# Nanobody mutations at a helical surface of a TetR family regulator

A binder at this site must cover the greasy side chains of several helices while accommodating the charged and polar groups among them. The target was a TetR family transcriptional regulator C-terminal domain-containing protein from Actinomycetes, and the binder was a nanobody. All structures and outcomes were computed, and none was checked by experiment.

Target sequence: MANLADFDSRPGQVRDALSRQHRDWLALIESELRHAVDAGEIAELDTGLVAFQIDAVLAAANTALRLGDEDAVDKVRRVVDGFLAPPR

Starting nanobody: QVQLQESGGGLVQPGGSLRLSCAASGSIPLFLYAGWYRQAPGKQREQVATILGPSDIDYADSVKGRFTISRDNAKNTVYLQMNSLKPEDTAVYYCNALSMVRGFRVPLSWGQGTQVTVSS

Residues are numbered sequentially along each chain, not by an antibody scheme. Mutations were made in the binder, each time on the best design so far, called the baseline.

## 1. Leucine 52 to tyrosine

Leu52 in CDR2 packed against target Leu58, Ala61 and Asn62. With tyrosine in place, the binder was predicted to bind about as well, and the baseline stood. Tyr52 gained a hydrogen bond to Asn62 but lost Ala61, changes that may have cancelled.

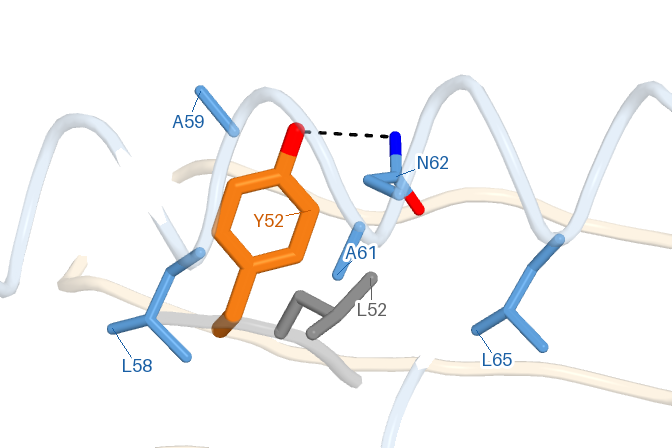
Leucine 52 (old side chain, gray) to tyrosine (new, orange), with target Leu58, Ala61 and Asn62 (blue). These views use one predicted model apiece and draw its polar contacts as dashes; the text goes by what most predictions agree on, which may be fewer bonds.

## 2. Leucine 98 to tyrosine

Leu98 in CDR3 lay against target Val73, Val76 and Arg77. In silico, affinity declined, and the mutation was dropped. Tyr98 found no stable contact, and binder Val106 lost target Val80, suggesting that the ring fitted poorly.

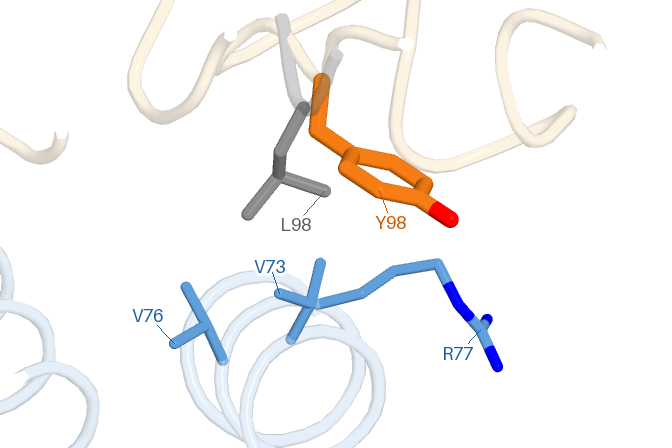
Leucine 98 to tyrosine, with target Val73, Val76 and Arg77.

## 3. Phenylalanine 104 to valine

Phe104 in CDR3 covered target Glu32, Leu33, Ala36, Ile42 and Leu84. Binding was expected to stay level, so phenylalanine remained. Val104 reached only target Glu41, and the contacts did not explain why losing so much packing was tolerated.

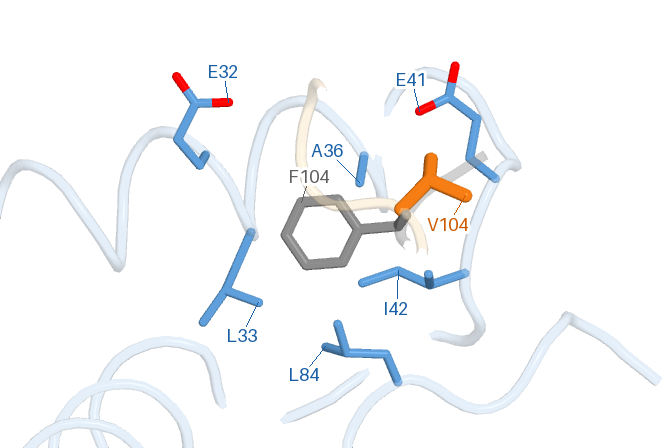
Phenylalanine 104 to valine, with target Leu33, Glu41, Ile42 and Leu84.

## 4. Tyrosine 33 to leucine

Tyr33 in CDR1 touched target Val73. The mutant was predicted to bind much as before and was not adopted. Leu33 added target Leu58 and Val76, but binder Leu98 lost Val73, so packing may simply have been redistributed.

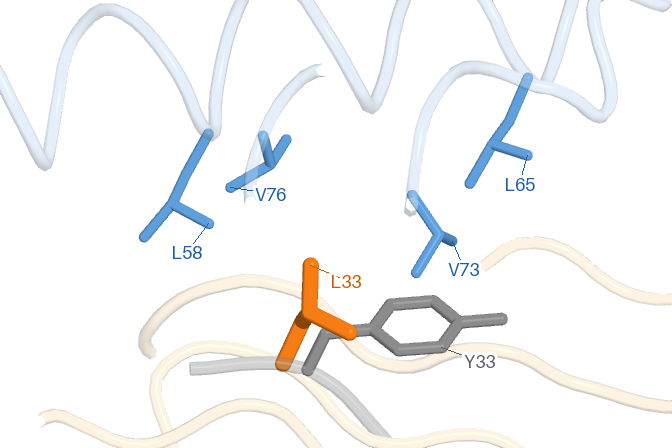
Tyrosine 33 to leucine, with target Leu58, Val73 and Val76.

## 5. Serine 55 to glycine and proline 107 to arginine

Ser55 in CDR2 grazed target Gln21, and Pro107 in CDR3 grazed target Arg77. Predicted affinity improved, and the double mutant became the baseline. Gly55 still only brushed Gln21 and Arg107 had no lasting partner, but binder Pro54 gained a backbone hydrogen bond to Gln21. The loops may have settled differently, though neither mutation could be credited alone.

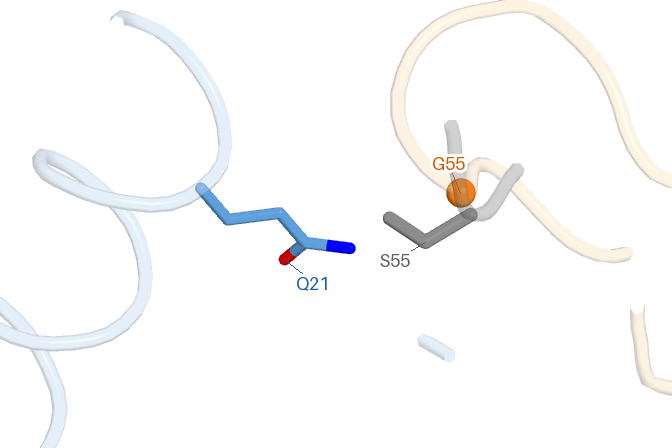
Serine 55 to glycine, with target Gln21.

## 6. Glycine 53 to isoleucine

Gly53 in CDR2 lightly touched target Trp25 and Leu58. Binding was expected to decrease sharply, and glycine was retained. The complex could not be modelled with confidence, possibly because the branched side chain had no room.

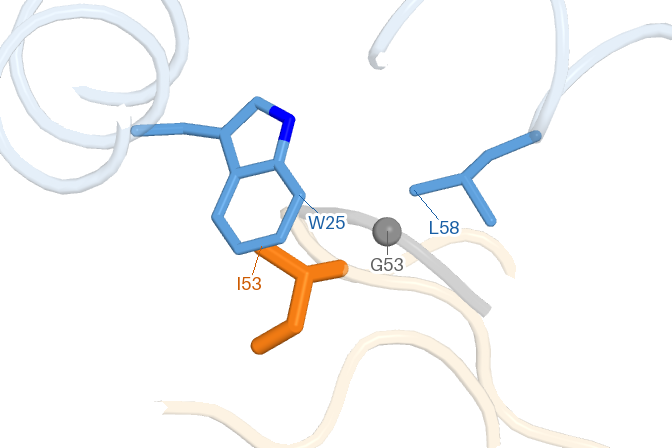
Glycine 53 to isoleucine, with target Trp25 and Leu58.

## 7. Leucine 52 to isoleucine

Leu52 still rested on target Leu58, Ala61 and Asn62. With isoleucine, the binder was predicted to bind better, and this became the baseline. The partners were unchanged and did not explain the gain, although branching nearer the backbone may have given a snugger hydrophobic fit.

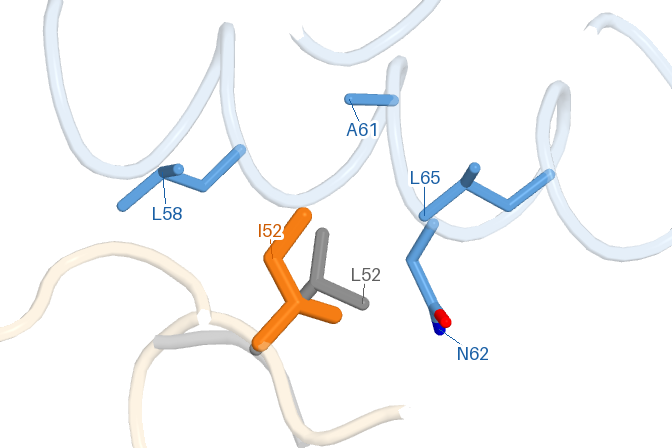
Leucine 52 to isoleucine, with target Leu58, Ala61 and Asn62.

## 8. Glycine 55 to leucine

Gly55 made only marginal contact with target Gln21. Computed affinity fell, and leucine was discarded. Leu55 packed against Gln21 and a salt bridge formed elsewhere, but binder Pro54 lost its hydrogen bond to Gln21 and its contact with target His22. The added bulk probably disturbed the turn.

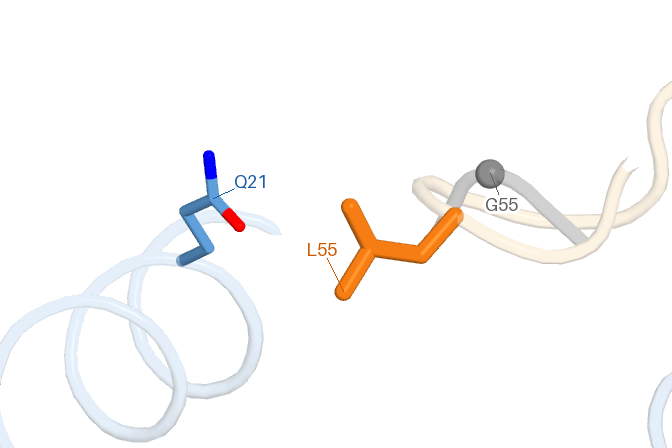
Glycine 55 to leucine, with target Gln21.

## 9. Aspartate 56 to asparagine

Asp56 in CDR2 leaned on target Asn62. Binding was expected to hold steady, leaving the baseline unchanged. Asn56 kept the same contact, suggesting that the negative charge mattered little.

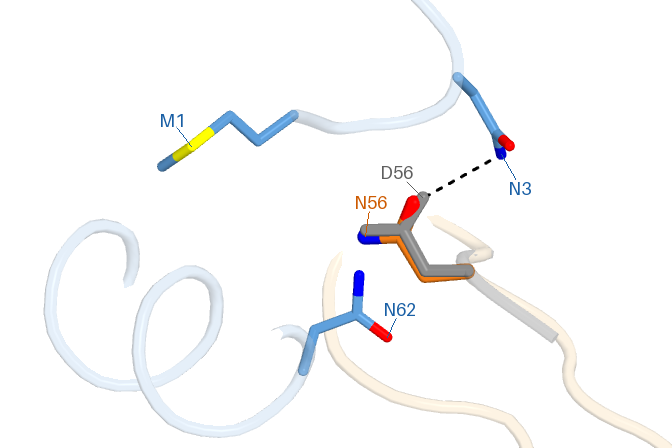
Aspartate 56 to asparagine, with target Asn62.

## 10. Glycine 53 to isoleucine with Ile52 present

This mutation was repeated on the newer baseline, where Gly53 again skimmed target Trp25 and Leu58. The binder was predicted to bind far worse, and the mutation was rejected. Ile53 packed on Trp25, while binder Leu32 lost Trp25, Ile52 lost target Ala61 and Pro54 lost target His22. The side chain apparently wedged its neighbors away.

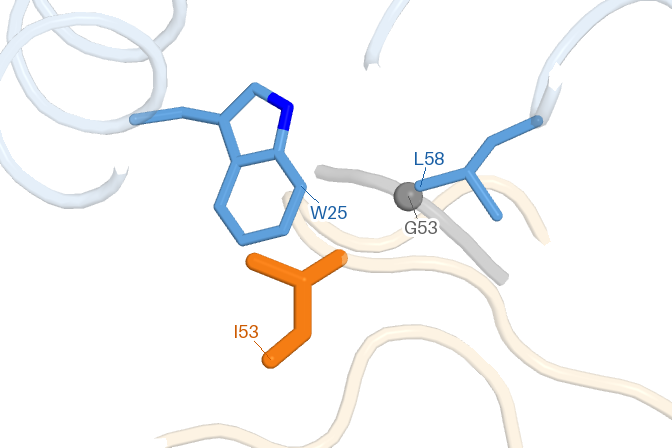
Glycine 53 to isoleucine, with target Trp25 and Leu58.

## 11. Arginine 105 to proline

Arg105 in CDR3 scarcely reached target Asp81. In silico, affinity rose, and proline entered the baseline. Pro105 packed against target Arg77, Val80 and Asp81, taking over the Arg77 and Val80 contacts from binder Val106, while binder Arg107 reached target Val73. The compact ring may have both fitted the helix surface and stiffened the loop.

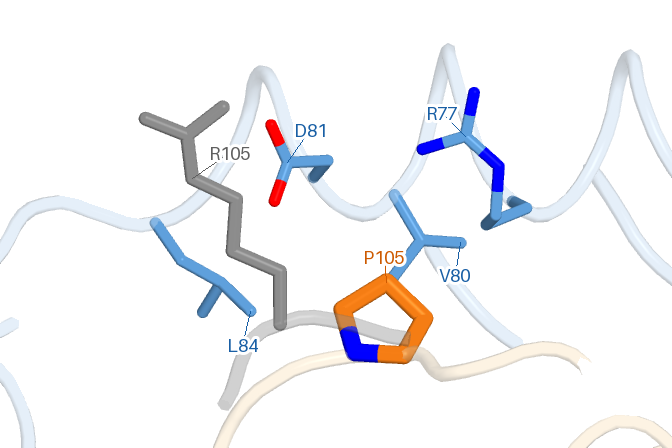
Arginine 105 to proline, with the old binder laid onto the new pose beside target Arg77, Val80 and Asp81.

## 12. Leucine 32 to phenylalanine

Leu32 in CDR1 contacted target Trp25 and Leu58. Binding was expected to weaken, so leucine stayed. Phe32 added target Ile54, but CDR3 contacts shifted, with Phe104 leaving target Ile42 and Leu84. The larger ring may have altered how the whole binder sat.

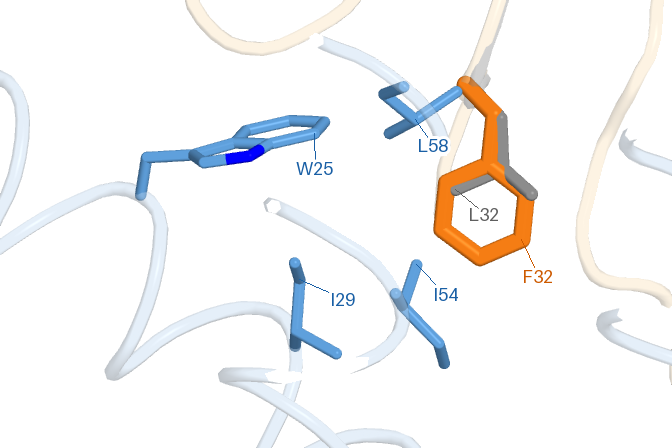
Leucine 32 to phenylalanine, with target Trp25, Ile54 and Leu58.

## 13. Glycine 53 to glutamate

Gly53 remained at the edge of target Trp25 and Leu58. With glutamate, the modelled binding was much weaker, and the baseline stood. Glu53 packed on Trp25, placing a charge beside hydrophobic groups. Since isoleucine also fared badly, limited space or a need for glycine's backbone flexibility was the likelier common cause.

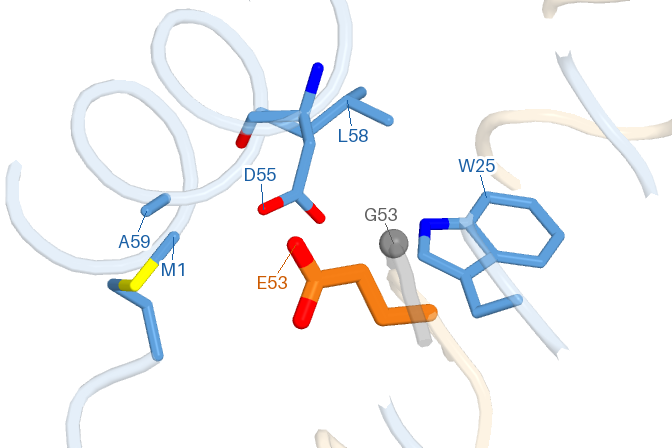
Glycine 53 to glutamate, with target Trp25, Asp55 and Leu58.

## 14. Leucine 98 to tryptophan

Leu98 still sat on target Val73, Val76 and Arg77. Modelled affinity declined steeply, and tryptophan was set aside. Trp98 kept both valines but exchanged Arg77 for target Leu58, and binder Arg107 traded Val73 for a salt bridge to target Asp74. As with tyrosine, an aromatic ring seemed too bulky here.

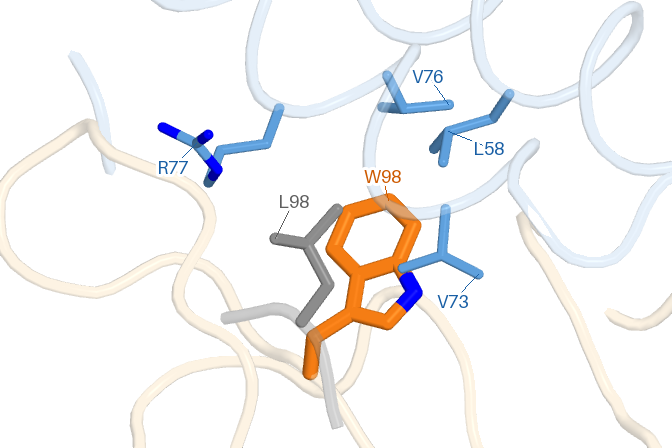
Leucine 98 to tryptophan, with target Leu58, Val73, Val76 and Arg77.

## 15. Aspartate 56 to tyrosine

Asp56 still touched target Asn62. Binding was expected to remain about the same, and aspartate was kept. Tyr56 also reached target Ala59, yet the position appeared largely indifferent to size as well as charge.

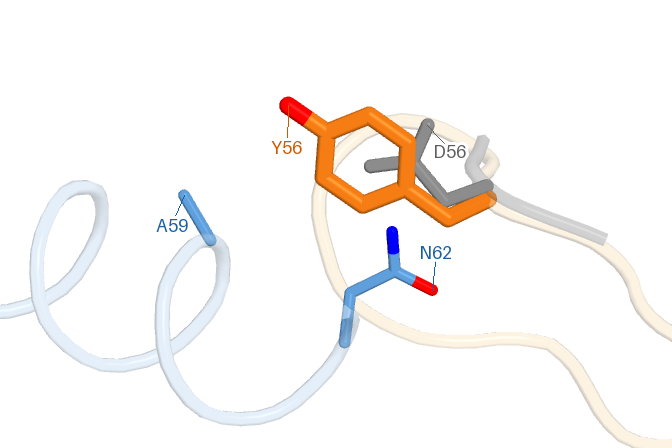
Aspartate 56 to tyrosine, with target Ala59 and Asn62.

## 16. Proline 29 to valine and proline 54 to valine

Pro29 in CDR1 brushed target Glu32, while Pro54 in CDR2 packed on target His22 and Trp25 and hydrogen-bonded to Gln21 through its backbone. The double mutant was predicted to bind worse and was not carried forward. Val29 packed on Glu32, and Val54 kept the same partners without the hydrogen bond. Losing that bond or proline's rigidity may have hurt, but the mutations were not separated.

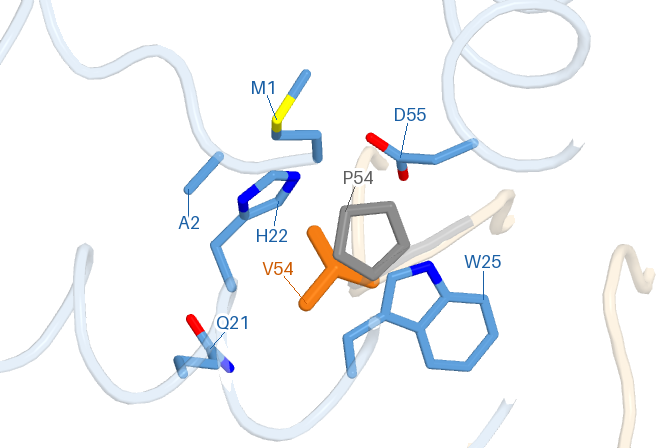
Proline 54 to valine, with target Gln21, His22 and Trp25.

## 17. Isoleucine 52 to threonine and proline 54 to methionine

Ile52 contacted target Leu58, Ala61 and Asn62, and Pro54 engaged target Gln21, His22 and Trp25. Predicted affinity dropped far below the baseline, and both mutations were discarded. Met54 preserved proline's contacts, whereas the smaller, polar Thr52 only grazed Asn62. Lost hydrophobic packing was a likely cause, although methionine could also have contributed.

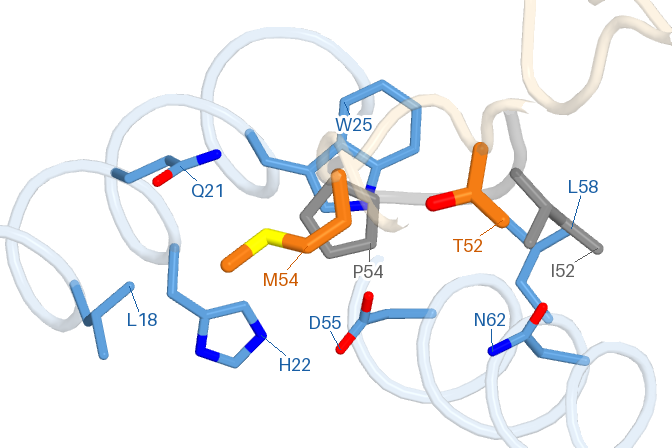
Isoleucine 52 to threonine and proline 54 to methionine, with target Gln21, His22, Trp25, Leu58 and Asn62.

## The final design

The best design was design 11, carrying Ile52, Gly55, Pro105 and Arg107. It was predicted to bind far better than the starting nanobody, with a confidently modelled interface.

Final sequence: QVQLQESGGGLVQPGGSLRLSCAASGSIPLFLYAGWYRQAPGKQREQVATIIGPGDIDYADSVKGRFTISRDNAKNTVYLQMNSLKPEDTAVYYCNALSMVRGFPVRLSWGQGTQVTVSS

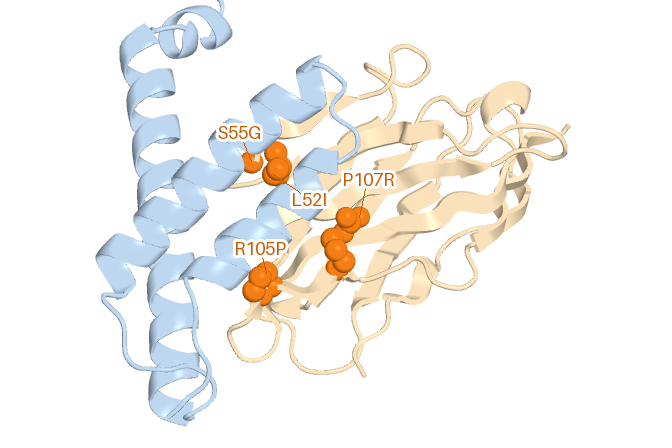
The final complex, with the target pale blue, the binder pale orange and side chains differing from the start as orange spheres.

## What the predictions favor

The predictions favor compact hydrophobic side chains at the center of the interface: binder Leu32 against target Trp25 and Leu58, Ile52 against target Leu58, Ala61 and Asn62, and Leu98 against target Val73, Val76 and Arg77. They also favor binder Pro105 on target Arg77, Val80 and Asp81. Binder Leu30 packed around target Trp25 and the backbone of binder Ile57 bonded to target Arg66, but neither position was varied.

In CDR2, the predictions favor glycine at 53 and glycine over leucine at 55, with weaker evidence for Pro54 and its backbone bond to target Gln21. Binder positions 33, 56 and 104 tolerated the substitutions tried. The predictions disfavor added bulk at binder positions 53 and 55, aromatic rings at 32 and 98, and possibly a small polar residue at 52. Across these designs, extra contacts alone were a poor guide to predicted affinity.